# Nanobody design review: TnpV

The target is the TnpV protein from Bacillaceae.

Target sequence: MVDYTMKEDGNLYPDIVNQNTSPLGTFGKQAMTYLQENNPLKFQEMKLQGNLMEKLQEIDNLAKEKVIMLMKELEEKNPISKTEDTLLKTKHKNQLKMQAEEIVMKEYVLPTIQ

Starting nanobody, numbered sequentially along the chain: EVQLQESGGGLVQAGGSLRLSCAASGRTFSIIAMGWFRQAPGKEREFVAEILLRGGFTYYADSVKGRFTISRDNAKNTVYLQMNSLKPEDTAVYYCAAFVSGRIFEPYWGQGTQVTVSS

The predicted pose of the binder on its target:
Amino acid sequence: MVDYTMKEDGNLYPDIVNQNTSPLGTFGKQAMTYLQENNPLKFQEMKLQGNLMEKLQEIDNLAKEKVIMLMKELEEKNPISKTEDTLLKTKHKNQLKMQAEEIVMKEYVLPTIQ
Amino acid sequence: EVQLQESGGGLVQAGGSLRLSCAASGRTFSIIAMGWFRQAPGKEREFVAEILLRGGFTYYADSVKGRFTISRDNAKNTVYLQMNSLKPEDTAVYYCAAFVSGRIFEPYWGQGTQVTVSS
Repeated sequence: MVDYTMKEDGNLYPDIVNQNTSPLGTFGKQAMTYLQENNPLKFQEMKLQGNLMEKLQEIDNLAKEKVIMLMKELEEKNPISKTEDTLLKTKHKNQLKMQAEEIVMKEYVLPTIQ
Repeated sequence: EVQLQESGGGLVQAGGSLRLSCAASGRTFSIIAMGWFRQAPGKEREFVAEILLRGGFTYYADSVKGRFTISRDNAKNTVYLQMNSLKPEDTAVYYCAAFVSGRIFEPYWGQGTQVTVSS
């Protein structure tokens, strides 16, 4: 679980012990592409302010956390039948993860960068 | 801007229930998610529950899963937190948060409502 700290400006900042400063993950890359294609002026503004990559990494990290939490909910609402077949369990879990990623991308990530 | 008003806090015995409400007003069309956070004395504010307003998807912190339920009123910009099987460790000030497009790291916060669970 990643905790959040509210700073003096009233904004939430993730308390990530091992914050990733590497290249973006999937959500960050998709957010960057969407921004370039759909709001190029905002993209250039963020580049000029020098905070584009930091903001995209923050989106990437938050989105990953939300997928994890949403997966728990989806698994509860869509339990696999009692089975010992590991392949069926893996396919079911992968299907739910894809659903969770789509929900987070469409309902959380993309609205945030518009 | 967006303004949030929490209500429903109070004193309750362990094992009891409370229902928190958070009404949003102002520029509510931009809200994409609403949620609850809590802060106990001497601790950092922690996530409790969130609802995505478009699809109605919900998710919870592990510590409250199965006991708390977040929901919304379709006719109002109001979310609820139904808290069942309360424990003394649930004692905290509960804050409503509204996440708006373009500002997910800068949510709007309510003033908070105290929940006290006695043993």

Nothing here has been measured: every structure and every effect on binding is a model's prediction.

## The CDR3 and CDR2 loops

Step 1 makes P107L in the binder's CDR3. The predicted interface is far worse than that of the reference, meaning the best design so far, here the starting nanobody. P107 has no stable contact with the target, yet with leucine the model cannot place the binder reliably. Contacts do not explain this, though proline restricts the backbone and may help shape the loop.

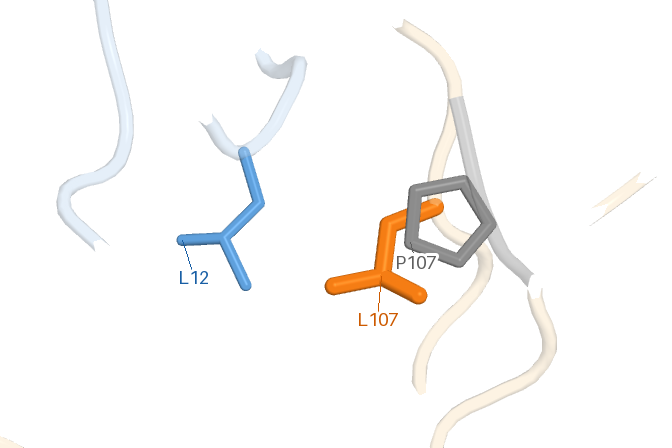
P107L near target L12, with the old side chain in gray, the new one in orange and target residues in blue. Here and below, any dashes link polar atoms that lie close in one sampled model; the discussion ignores those that don't recur across predictions.

Once R54Y is made in CDR2, in step 2, the predicted interaction is severely undermined. R54 lies against target E107, while the tyrosine variant has no dependable binding mode. No salt bridge is seen for the arginine, but a flexible, positive side chain plausibly suits this acidic neighbour better than a neutral ring.

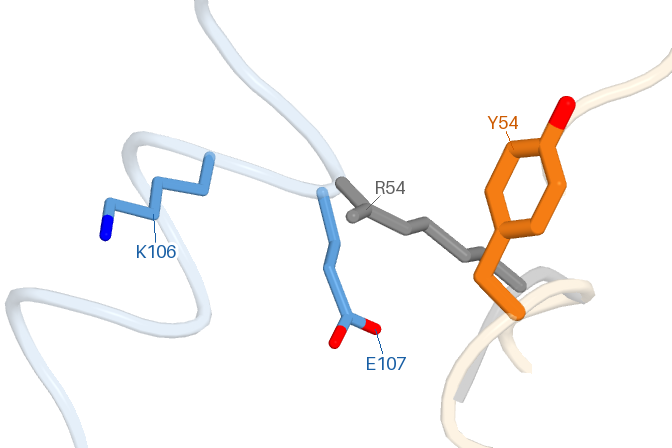
R54Y with target K106 and E107.

In step 3, the G102A mutation in CDR3 sharply decreases the binder's predicted affinity. G102 makes a backbone-to-backbone hydrogen bond with target T112, and adding just a methyl group leaves the complex uncertain. Glycine may allow a close approach, or a backbone conformation, that other residues cannot manage.

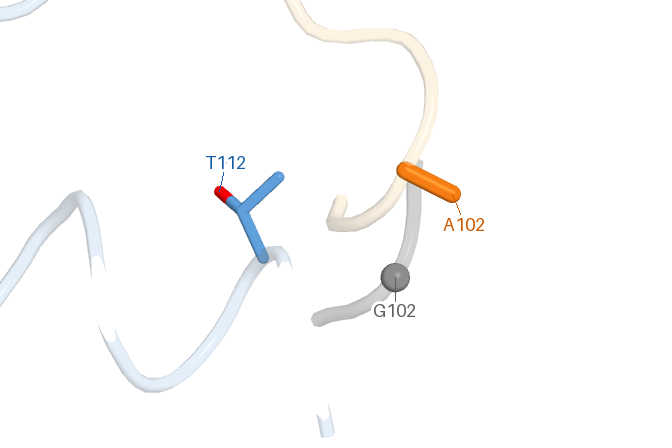
G102A with target T112.

Step 4 combines L52I in CDR2 with F105Y in CDR3, and the interface is likely far worse than the reference's. L52 rests on target Y108, and F105 on target E58, I59 and L62. The variant finds no convincing position. Moving the branch point at 52 could disturb the fit, as could a hydroxyl at 105 near aliphatic side chains, but the two effects cannot be separated.

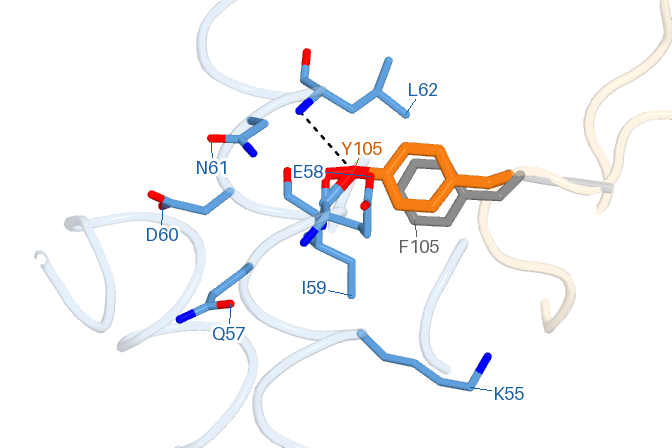
F105Y with target K55, Q57, E58, I59, D60, N61 and L62.

With P107I in CDR3, step 5, the interaction is expected to weaken greatly. As with leucine, a residue without a stable target contact is replaced and the placement becomes unreliable. Two aliphatic substitutes with the same result suggest that proline's backbone constraint matters more than its hydrophobicity.

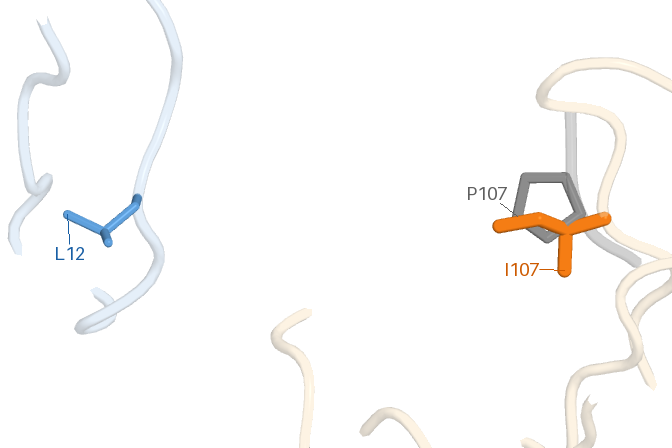
P107I near target L12.

## The surface around target E107 and Y108

Step 6 introduces I32N in CDR1, which cuts predicted affinity steeply. I32 sits against the rings of target Y108 and P111, and no trustworthy complex emerges with asparagine. The two side chains are similar in size, so the likely problem is a polar amide on a largely nonpolar patch.

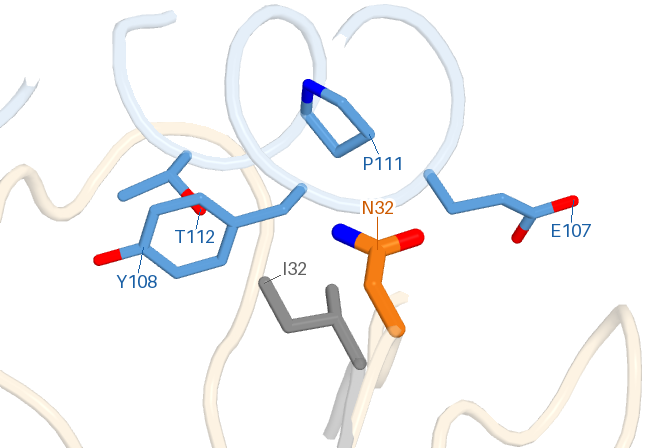
I32N with target E107, Y108, P111 and T112.

Step 7 pairs F57S in CDR2 with G102N in CDR3, giving a modelled interface far below the reference. F57 covers target L70, I103 and E107, and G102 bonds to the backbone of target T112. The variant's binding mode is unresolved. Serine removes a broad hydrophobic surface and asparagine adds bulk where alanine was already costly, so either could be responsible.

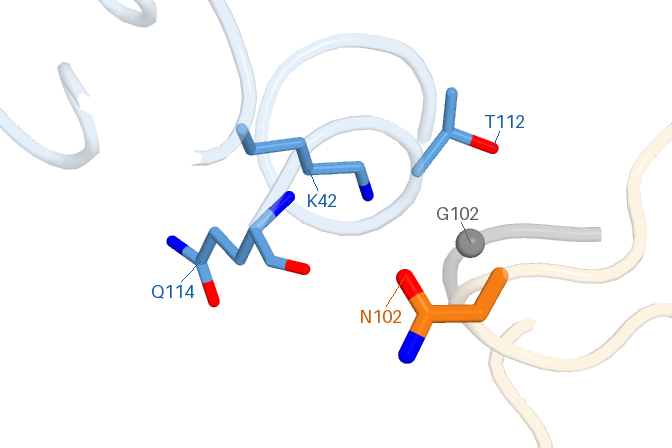
G102N with target K42, T112 and Q114, the variant laid onto the earlier design's pose.

When F57L is made alone, in step 8, the predicted interaction is again badly undermined. The model no longer settles on a placement, although leucine keeps this CDR2 position hydrophobic. Spanning target L70, I103 and E107 seems to require the reach or flat face of an aromatic ring.

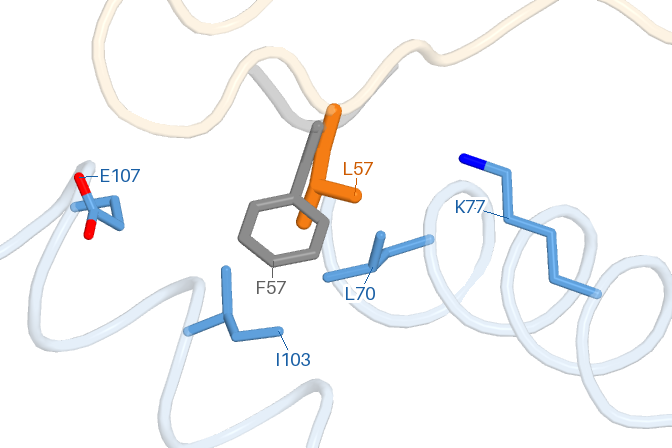
F57L with target L70, K77, I103 and E107.

## CDR3 and CDR1 around target T112

In step 9, I104F in CDR3 greatly increases predicted affinity, and this variant becomes the reference. I104 touches target I59, Y108 and T112. F104 instead reaches target L35, K42, M46 and I113, and hydrogen-bonds through its backbone to T112. Elsewhere in the loop, binder F99 gains contact with target Y108, and binder F105 both touches T112 and forms a backbone hydrogen bond to it.

The ring appears to find a different hydrophobic site, formed by leucine, methionine, isoleucine and the aliphatic part of a lysine. The benefit probably comes from both this packing and the reseating of the loop along T112.

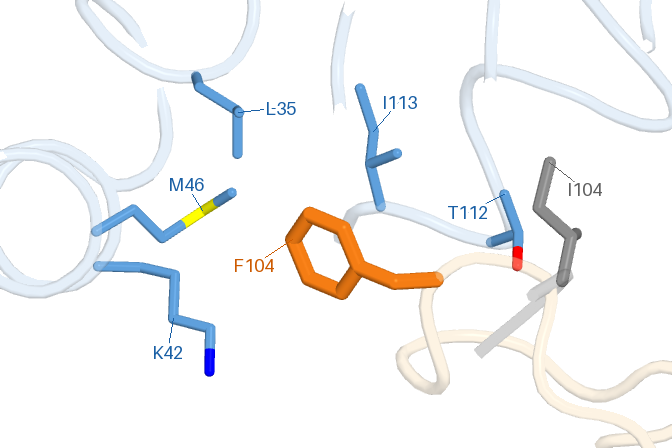
I104F with target L35, K42, M46, T112 and I113, the old binder laid onto the new pose.

Step 10 adds I32Y in CDR1 and F57L in CDR2, and the interface is likely far worse than that of the new reference. Y32 keeps the isoleucine's contacts with target Y108, P111 and T112 and adds a hydrogen bond to T112. L57 retains target L70 but loses I103 and E107.

Binder L52 picks up target E107, and F104 picks up K55 and I59, while binder A33, R54 and Y60 lose target Y108, E107 and E73 respectively. F57L was damaging alone in step 8 and could account for the result, so the effect of tyrosine remains unknown. An extra hydrogen bond does not rescue the pair.

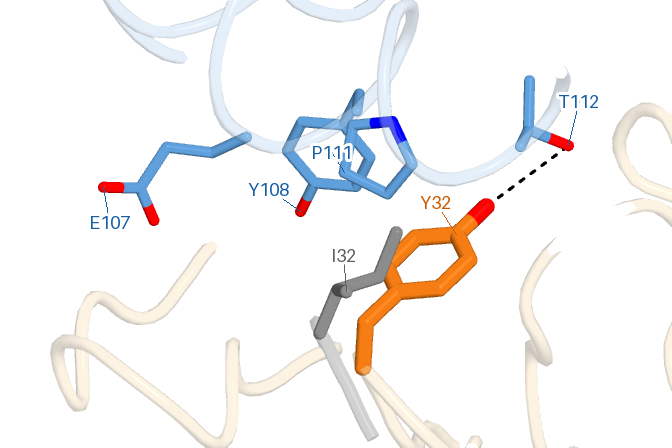
I32Y with target E107, Y108, P111 and T112.

Once S101I and F105V are made in CDR3, in step 11, the predicted interaction is strengthened, and both mutations join I104F in the reference. Position 101 only grazes the target, at P111 and T112 before and at P111 and Q114 after. V105 keeps target I59 and L62 but gives up the phenylalanine's contacts with Y108, V109 and T112, including the hydrogen bond. In exchange it meets target P14 and E58 and makes a backbone hydrogen bond to Y4.

Binder F104 gains target K55 and I59 and leaves L35, while binder I32 loses T112 and A33 loses Y108. The smaller valine may let the loop settle toward the target's N-terminal strands, but neither mutation is tested alone, so the credit belongs to the pair.

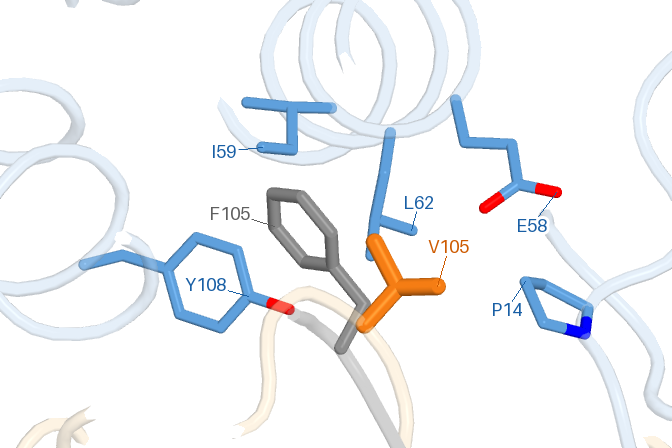
F105V with target P14, E58, I59, L62 and Y108, the old binder laid onto the new pose.

Step 12 places I32R in CDR1 and strongly decreases predicted affinity. R32 still touches target P111 but loses Y108. New contacts between binder L52 and target E107, and a hydrogen bond from the G102 backbone to target K42, do not compensate. Together with I32N, this suggests that the patch prefers a nonpolar partner.

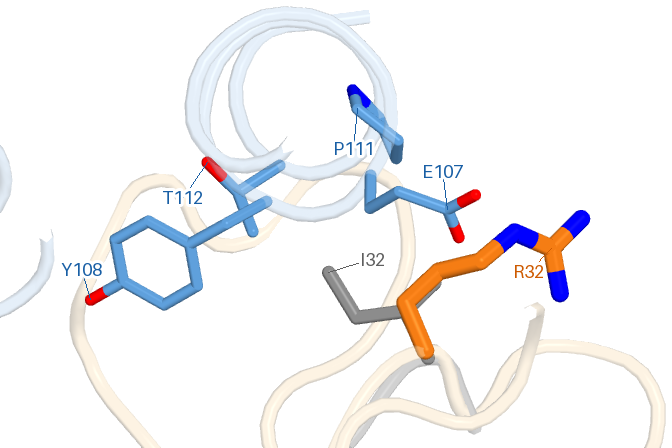
I32R with target E107, Y108, P111 and T112.

Step 13 makes V105R in CDR3, and the predicted interface falls far short of the reference. Valine fits among target P14, E58, I59 and L62, with its backbone bonded to Y4, whereas arginine leaves the binder's position in doubt. Despite the nearby glutamate, the site is probably too hydrophobic for a long, charged side chain.

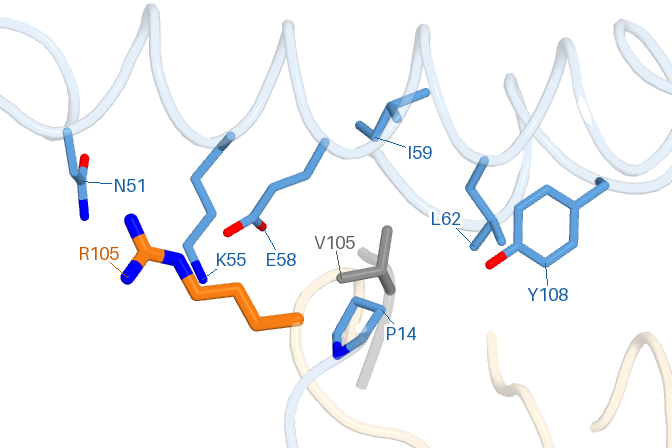
V105R with target P14, N51, K55, E58, I59, L62 and Y108, the variant laid onto the earlier design's pose.

## The surfaces around target L70 and M46

With F57W in CDR2, step 14, the predicted interaction stays about level with the reference, and the mutation is not carried forward. W57 keeps target L70 and I103 and trades E107 for L74. Set beside the serine and leucine variants, this supports a need for an aromatic ring, with no evident return on a larger one.

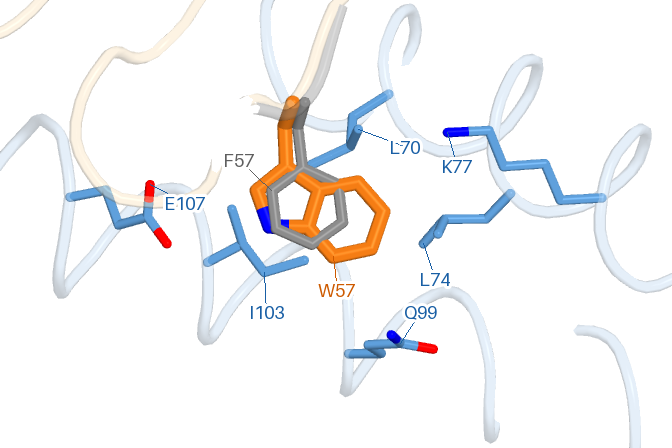
F57W with target L70, L74, K77, Q99, I103 and E107.

In step 15, Y59S in CDR2 and F104L in CDR3 together lower the expected affinity drastically. Y59 lies across target K66, M69 and L70. F104 contacts target K42, M46, K55, I59 and I113 and bonds to the T112 backbone. With both rings gone, no reliable complex is found. Lost packing is the likely cause, though its division between the two sites is unknown.

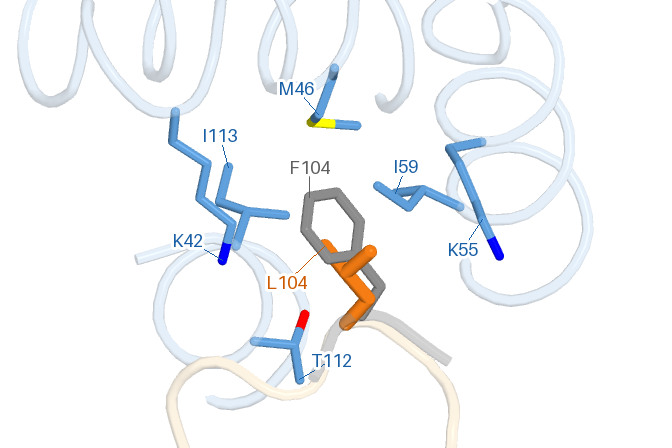
F104L with target K42, M46, K55, I59, T112 and I113.

Step 16 makes T58H and Y59E in CDR2, and the modelled interface is far worse than the reference's. The binder adopts a different pose. T58 only brushes target L70 and E73, and H58 has no lasting contact. E59 touches target P23 in place of the tyrosine's K66, M69 and L70. A carboxylate is plausibly a poor substitute for a ring on methionine and leucine, even beside a lysine, but the histidine may also contribute.

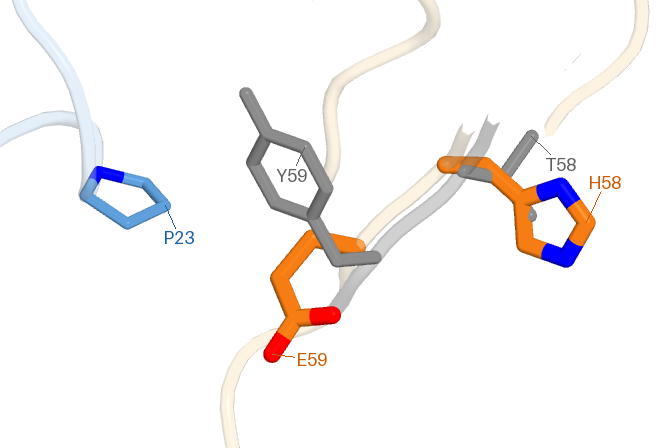
Y59E and T58H with target P23, the old binder laid onto the new pose.

## The whole interface

The best design comes from step 11 and carries S101I, I104F and F105V. Its interface is confidently modelled and predicted to be far better than the starting one.

Final sequence: EVQLQESGGGLVQAGGSLRLSCAASGRTFSIIAMGWFRQAPGKEREFVAEILLRGGFTYYADSVKGRFTISRDNAKNTVYLQMNSLKPEDTAVYYCAAFVIGRFVEPYWGQGTQVTVSS

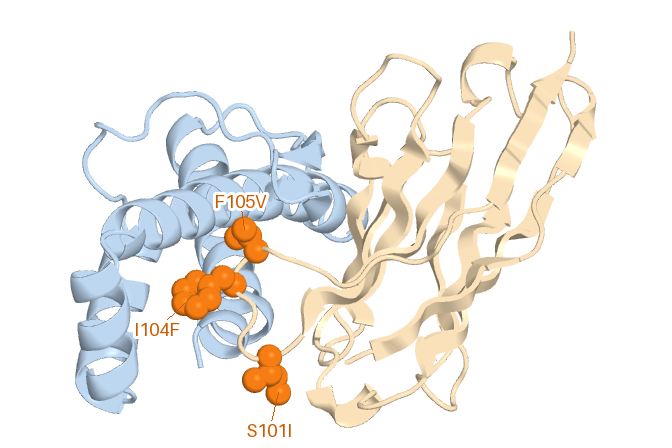
The final complex, with the target in pale blue, the binder in pale orange and side chains that differ from the start as orange spheres.

In CDR3, the predictions favor phenylalanine at binder position 104, filling the site around target M46, I59 and I113, while the backbone of residues 102 to 104 pairs with target T112. They favor keeping G102 and P107, which now touches target Y4. Position 105 suits a nonpolar residue against target I59 and L62, with valine supported in combination with I101.

In the other loops, they favor nonpolar I32 on target Y108 and P111, R54 beside target E107, and phenylalanine or tryptophan at 57 over target L70 and I103. Y59 is worth retaining, although it is only ever replaced alongside another mutation.

The framework supplies further contacts that no step tests. Binder E50, D62 and K65 form salt bridges with target K66, K72 and E73/E76 respectively, and binder F37, R45 and W109 engage target Y4. Binder E44 and E46 sit close to the like-charged target D3, a possible liability.

The predictions argue against polar or charged residues at 32, arginine at 105, tyrosine at 54, any side chain at 102, aliphatic replacements for P107, and shrinking the aromatic residues that cover the target's hydrophobic patches.